Interviewer: The target is a Campylobacter toxin of the YafQ family, from a type II toxin-antitoxin system.

Target sequence: MSREILFTKSYKKDIKKYKNKPEILKEINEVINKLARDEVLEPRFFDHQLKGNESEFRECHIKPDLLLKYKKNDVLFILIAVRLGLHSQIF

Starting minibinder: DEEEELLYFITNAILIAADDVYDDDDEDTDTLVRIRTVEDNILTVIIRHHGGRVVSKKVVRFPLEDLLPIAPNGSMDALTDVIREALAQ

Here is the predicted structure of the unmutated complex.
């Protein structure tokens, strides 16, 4: 019942910044796994669709200052983790 | 629960190691990493590299019994070193 998860090259570079922060890595993985299971995120994650030319993507707040940009493809049943980072780094 | 936490840790180590091995600076390239658990406690890492006219796929298999002893000490560097070496072969 869980989507396969694809990680973009941008995400691979982004996650590297947190390699020595295991508590943050755990929080990131918990959110990604909830999204892969199509669980409804609690309101505190502020999950929303992006606007304009990025409207195919969604974004949520793993922490108040840590954002995950992602996309779901329902035809292929996949979750794509696109980018991860601080607000100033991905906006 | 403990096994699930270790799989999260291993997943991140795989992504970090993959960036070191398959770091594409070319904007025309797209590297996708898929990590899935398969039968018999083997993690399969599928890396699709799409660069211009070239499409390549690499499949690397990690028996969990080889990774789990490293992961309990919590050292991301030690785990990524082992994975990086395996991915580079």
């Amino acid at each position: 019942m869980s989507r396969e998860i694809l990680f973009t090259k941008s995400y691979k570079k982004d996650i590297k910044k947190y390699k020595n922060k295991p508590e943050i890595l755990k929080e990131i993985n918990e959110v990604i796994n909830k999204l892969a299971r199509d669980e409804v995120l609690e309101p505190r994650f502020f999950d929303h669709q992006l606007k304009g030319n990025e409207s195919e993507f969604r974004e949520c707040h793993i922490k108040p200052d840590l954002l995950l940009k992602y996309k779901k493809n329902d035809v292929l049943f996949i979750l794509i983790a696109v980018r991860l980072g601080l607000h100033s780094q991905i906006f | 629960d403990e096994e699930e936490e270790l799989l999260y840790f291993i997943t991140n180590a795989i992504l970090i190691a993959a960036d070191d091995v398959y770091d594409d600076d070319d904007e025309d390239t797209d590297t996708l990493v898929r990590i899935r658990t398969v039968e018999d406690n083997i993690l399969t890492v599928i890396i699709r590299h799409h660069g211009g006219r070239v499409v390549s796929k690499k499949v690397v298999r990690f028996p969990l019994e080889d990774l789990l002893p490293i992961a309990p000490n919590g050292s991301m560097d030690a785990l990524t070193d082992v994975i990086r070496e395996a991915l580079a072969q």

Designer: All structures and outcomes here come from a prediction model, and none from binding measurements.

Interviewer: The first variant combines E5Q and M76F. Glu5, in the binder's first helix, forms a salt bridge with target Lys26, while Met76, in its third helix, rests against target Lys19.

Designer: Predicted affinity decreases, so the starting design remains the reference. The model cannot place this variant reliably. Losing the charge opposite Lys26 may matter, but so may the rigid ring at position 76.

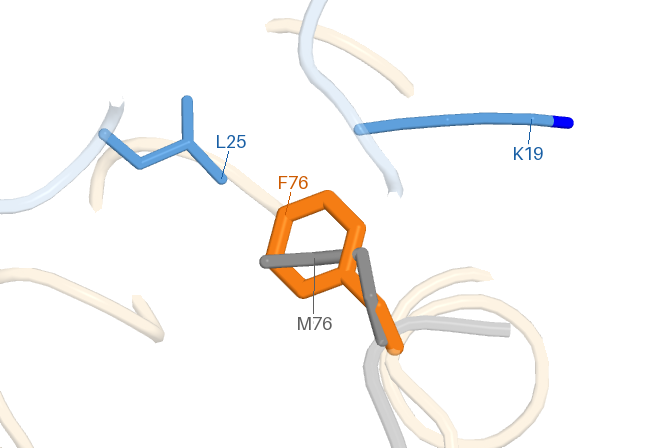
M76F beside target Lys19 and Leu25, with the old side chain gray, the new one orange and target residues blue. Only one of the repeated predictions is pictured each time, with dashes for its possible hydrogen bonds; the discussion ignores those that don't recur across predictions.

Interviewer: What about Y8M, D19Y and T31S? In the binder's first helix, Tyr8 touches target Asn29 and hydrogen-bonds to Asn33, while Asp19 pairs with target Lys13 and Lys16. Thr31, on the binder's first strand, meets target Lys12.

Designer: Predicted affinity increases greatly, and this becomes the reference. Met8 keeps the contact with Asn29. Tyr19 lies against target Lys9, Lys12, Lys13 and Lys16, and Ser31 hydrogen-bonds to Lys12 and, backbone to backbone, to Lys9. Binder Asp23 also gains a salt bridge with Lys12. The ring plausibly suits the lysines' long hydrocarbon stems, while serine may let the strand settle closer, though the credit cannot be divided.

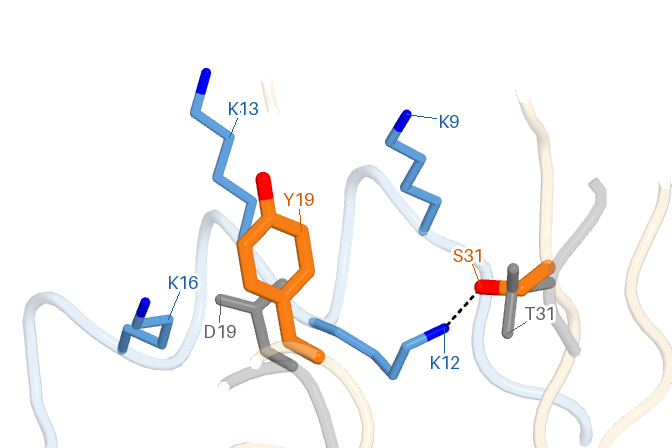
D19Y and T31S with target Lys9, Lys12, Lys13 and Lys16.

Interviewer: Next come T29W and S31W on that strand. Binder Thr29 hydrogen-bonds to target Lys9, and Ser31 to Lys9 and Lys12.

Designer: This variant is predicted to bind much worse, and no dependable complex emerges. Two bulky rings replace small hydroxyl side chains, probably crowding a stretch where the backbones need to approach closely.

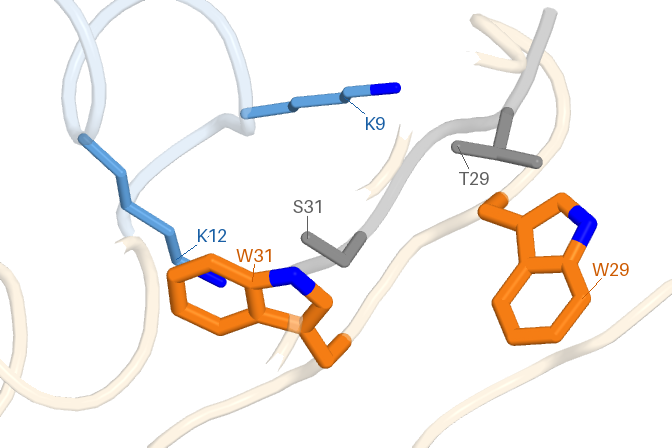
S31W and T29W near target Lys9 and Lys12.

Interviewer: And M8Q alone? Binder Met8 sits against target Asn29.

Designer: The predicted effect is negative. Gln8 still touches Asn29, but contacts shift elsewhere: binder Asp30 reaches target Leu6, Thr8 and Lys9, while binder Asp25 loses its salt bridge with Lys13. A nonpolar side chain may seat the helix better than an amide of similar length.

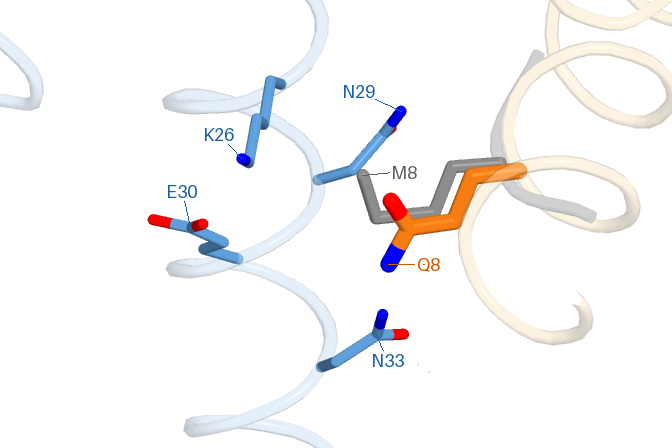
M8Q with target Lys26, Asn29, Glu30 and Asn33.

Interviewer: How do T11I and L32V fare? Thr11, in the binder's first helix, touches target Phe7, and Leu32, on its first strand, touches target Thr8.

Designer: The pair is computed to be favorable and is carried into the reference. Ile11 stays against Phe7, and Val32 now meets target Leu6. Binder Ile35 gains a backbone hydrogen bond with target Ile5 and a contact with Phe7. Isoleucine is a greasier partner for an aromatic ring, and valine favors strands, so either could contribute.

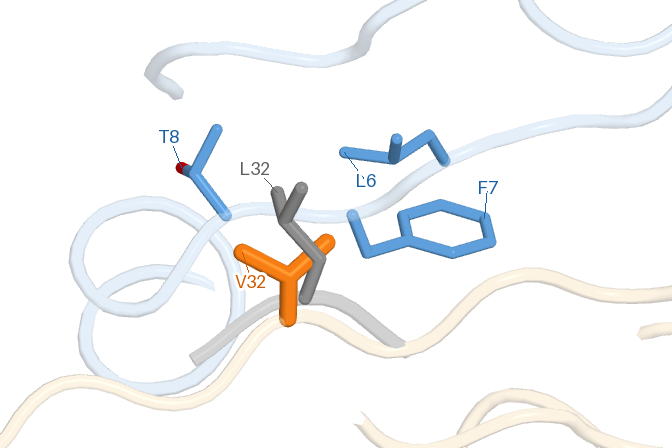
L32V with target Leu6, Phe7 and Thr8.

Interviewer: Now take Y19S, D23G and S31T. Binder Tyr19 lies among the target's lysines, loop residue Asp23 forms a salt bridge with target Lys12, and Ser31 hydrogen-bonds to Lys9 and Lys12.

Designer: Predicted affinity decreases sharply. Ser19 hydrogen-bonds to Lys12 and touches Lys16, but no longer reaches Lys9 or Lys13. Gly23 only grazes Lys12, and Thr31 touches it without serine's hydrogen bonds. Ring, charge and strand pairing are lost together, all around the same lysines, which likely explains the size of the drop.

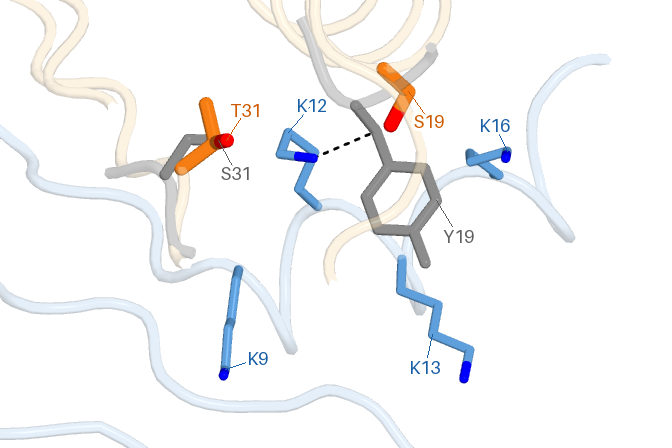
Y19S and S31T with target Lys9, Lys12, Lys13 and Lys16.

Interviewer: What happens with F9N, N12F and D25E? In the binder's first helix, Phe9 brushes target Asn29 and Asn12 hydrogen-bonds to it. Loop residue Asp25 pairs with target Lys13.

Designer: The predicted effect is strongly negative, with no trustworthy placement of the binder. D25E preserves the charge, whereas N12F removes a hydrogen-bonding group and adds bulk. That makes N12F a suspect, although this variant cannot single it out.

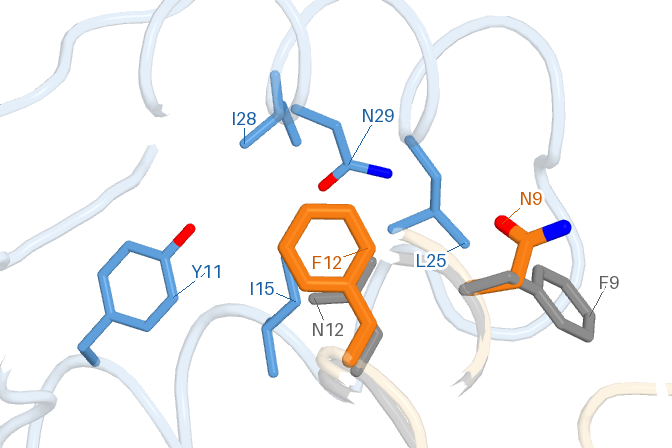
N12F and F9N, overlaid on the reference's pose, with target Tyr11, Ile15, Leu25, Ile28 and Asn29.

Interviewer: Then L15A with L43I? Leu15, in the binder's first helix, contacts target Phe7, Tyr11 and Lys12. Leu43, on its second strand, has no consistent contact with the target.

Designer: The model predicts worse binding. Ala15 reaches only Phe7, and Ile43 stays off the interface. Alanine probably leaves the space beside the aromatic residues underfilled, though L43I could also affect the binder's fold.

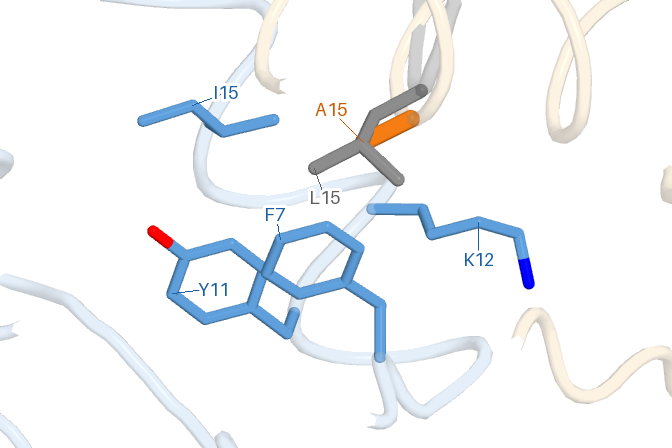
L15A with target Phe7, Tyr11, Lys12 and Ile15.

Interviewer: What does N12F do by itself, in place of binder Asn12 and its hydrogen bond to target Asn29?

Designer: It is computed to be highly unfavorable, and again the model finds no convincing arrangement. This replacement is therefore enough to cause a large predicted loss. Despite the hydrophobic target residues nearby, the site seems to need a compact polar group.

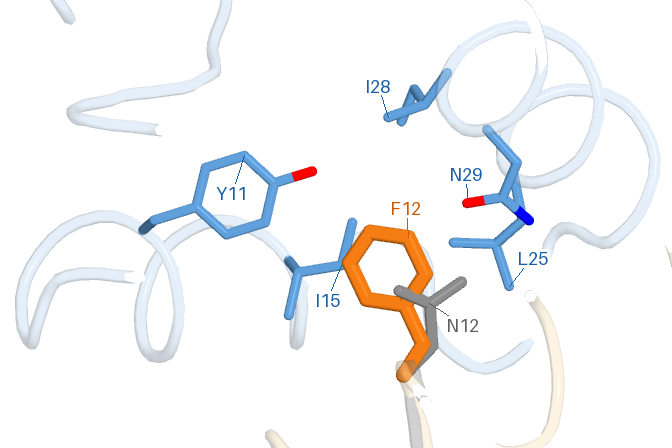
N12F, overlaid on the reference's pose, with target Tyr11, Ile15, Leu25, Ile28 and Asn29.

Interviewer: Consider E5Q, N12Q and I70V. Binder Glu5 pairs with target Lys26 but also lies near the like-charged Glu30. Asn12 bonds to target Asn29, and Ile70, in the binder's second helix, makes no lasting target contact.

Designer: Predicted affinity decreases a lot. Gln5 only skims the target, and Val70 remains out of contact. Gln12 keeps the bond to Asn29, adds one to target Tyr11 and touches Ile15. However, binder Ala18 and Tyr19 lose touch with target Lys12, and Asp23 with Lys9. The longer amide may shift the helix, and the missing salt bridge could add to the cost.

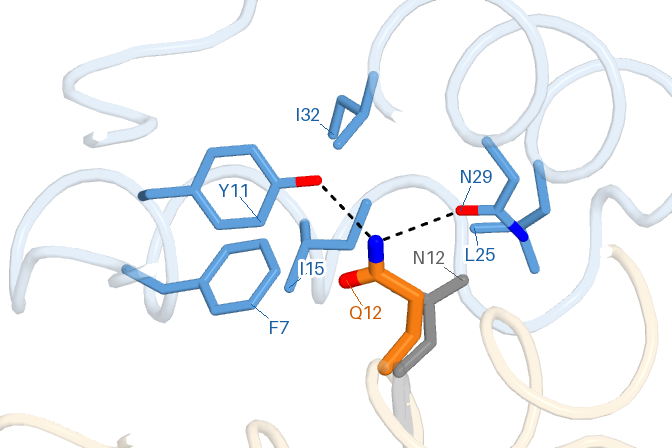
N12Q with target Phe7, Tyr11, Ile15, Leu25, Asn29 and Ile32.

Interviewer: How about M76Q, where the binder's methionine leans on target Lys19?

Designer: That replacement is computed to be unfavorable. Gln76 still touches Lys19, and binder Glu4 even gains a hydrogen bond to target Asn33, so the contacts don't explain the result. Methionine's flexible, nonpolar chain may simply suit this spot better.

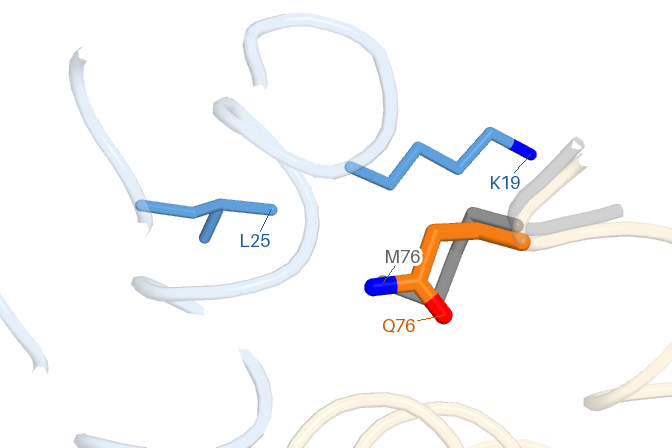
M76Q with target Lys19 and Leu25.

Interviewer: And R36K? Arg36, on the binder's first strand, forms a salt bridge with target Glu4.

Designer: This variant is predicted to bind better and takes over as the reference. Lys36 makes the same contact and salt bridge. The positive charge still complements the glutamate, but the contacts don't reveal why lysine is preferred.

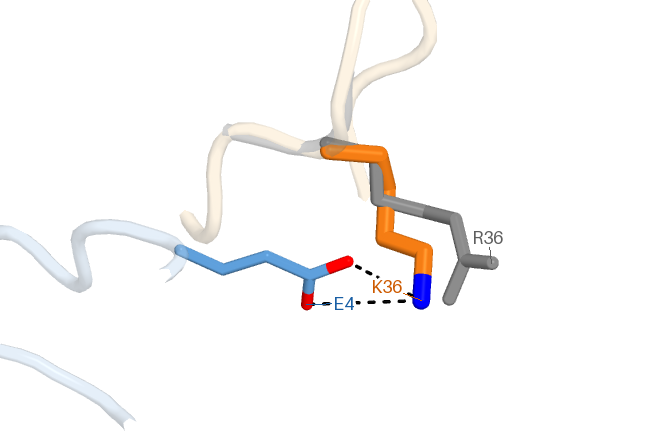
R36K with target Glu4.

Interviewer: Next are E5D, D25N and I35A. Binder Glu5 and Asp25 pair with target Lys26 and Lys13, respectively. Binder Ile35 bonds to the backbone of target Ile5 and touches Phe7.

Designer: The predicted effect is negative and large. Asp5 loses Lys26 yet remains near target Glu30, apparently keeping the repulsion without the attraction. Asn25 and Ala35 no longer engage the target consistently, and binder Ser31 loses its backbone bond to target Lys9. Both charge pairing and strand pairing suffer, so no single replacement can be blamed.

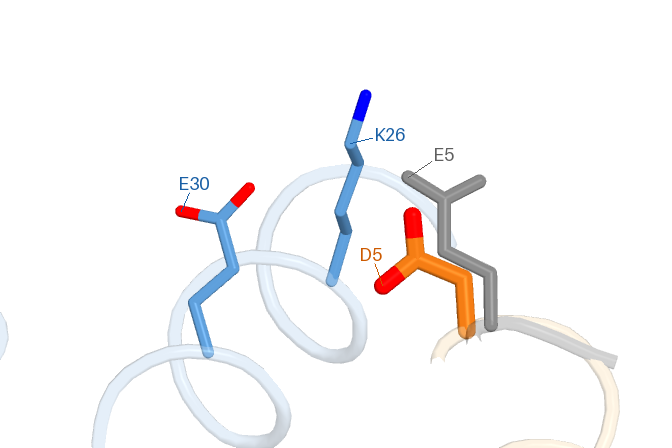
E5D with target Lys26 and Glu30.

Interviewer: What about just E5Q and N12Q, replacing binder Glu5, the partner of target Lys26, and Asn12, the partner of target Asn29?

Designer: Predicted affinity decreases. Gln5 hydrogen-bonds to Asn29 and the backbone of Lys26, while Gln12 bonds to target Tyr11 and Asn29 and touches Ile15. These extra bonds may not repay the lost salt bridge or the added length at position 12. The drop is milder than with I70V included, but the reference has changed too, so that comparison doesn't isolate I70V.

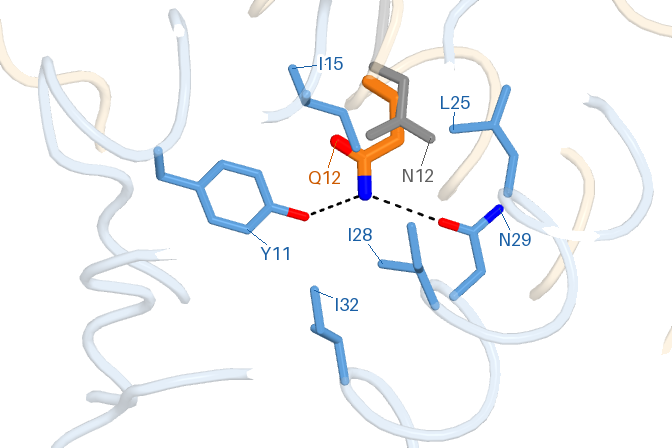
N12Q with target Tyr11, Ile15, Leu25, Ile28, Asn29 and Ile32.

Interviewer: How do N41A and M76F turn out? Asn41, in a binder loop, has no regular target contact, and Met76 now only brushes target Lys19 and Leu25.

Designer: Together they are predicted to bind far worse. Ala41 stays clear of the target, Phe76 rests on Lys19, and binder Glu4 gains a hydrogen bond to target Asn33. Nothing there accounts for such a loss. The ring may fit poorly, or the loop may depend on its asparagine for shape.

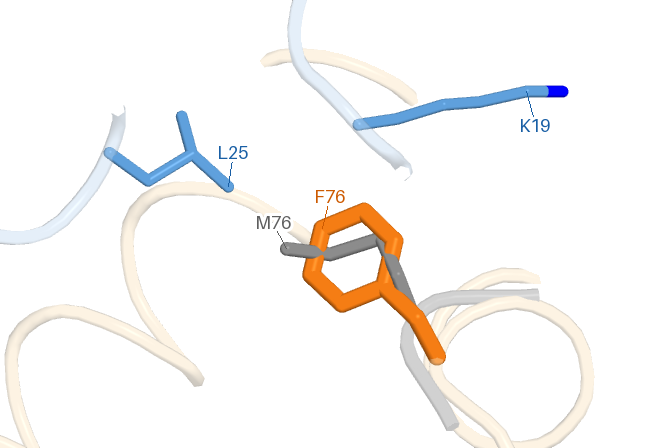
M76F with target Lys19 and Leu25.

Interviewer: Take Y19M, D30R and K36R. Binder Tyr19 lies among the target's lysines, Asp30 on the first strand grazes target Lys9, and Lys36 pairs with target Glu4.

Designer: The combination is computed to be very unfavorable, and the model settles on no reliable complex. K36R undoes an earlier gain, but designs with Arg36 did dock. The further damage likely comes from losing the ring, from putting a positive charge near Lys9, or from both.

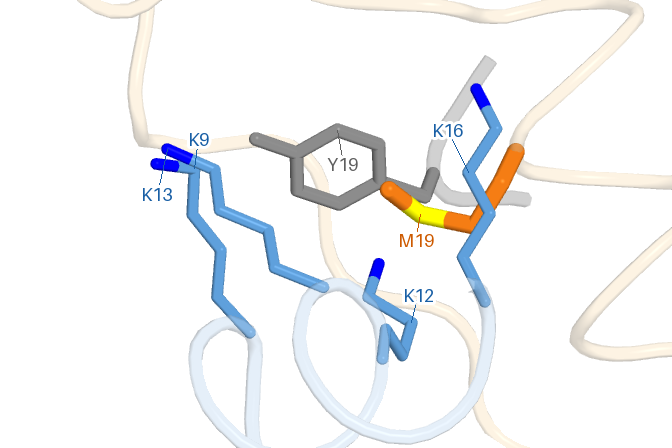
Y19M with target Lys9, Lys12, Lys13 and Lys16.

Interviewer: Which design comes out best overall?

Designer: The one carrying Y8M, T11I, D19Y, T31S, L32V and R36K. It is predicted to bind far better than the start, with a confidently modelled interface.

Final sequence: DEEEELLMFIINAILIAAYDVYDDDDEDTDSVVRIKTVEDNILTVIIRHHGGRVVSKKVVRFPLEDLLPIAPNGSMDALTDVIREALAQ

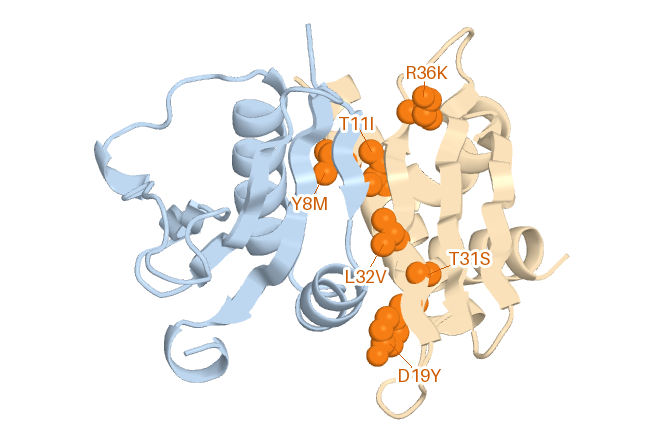
The final complex, with the target pale blue, the binder pale orange and side chains that differ from the start as orange spheres.

Interviewer: So what does this target want from a binder?

Designer: The predictions favor a helix and a strand working together. The binder's strand pairs with the target's backbone at Ile5, Phe7 and Lys9, with a small serine at binder position 31, valine at 32 and isoleucine at 35. Binder Ile11 and Leu15 supply hydrophobic cover for target Phe7.

At the target's lysine-rich helix, the favored arrangement is an aromatic ring at binder position 19, flanked by aspartates at 20, 23 and 25. Elsewhere on the binder, the predictions prefer glutamate at 5 for target Lys26, lysine at 36 for target Glu4, a compact asparagine at 12 for target Asn29, and methionine over glutamine at 8 and 76.

They most clearly disfavor phenylalanine at binder position 12. On the weaker evidence of combined replacements, they also argue against bulky residues at 29 and 31, trimming 15 or 35, phenylalanine at 76, and removing acidic partners from the target's lysines.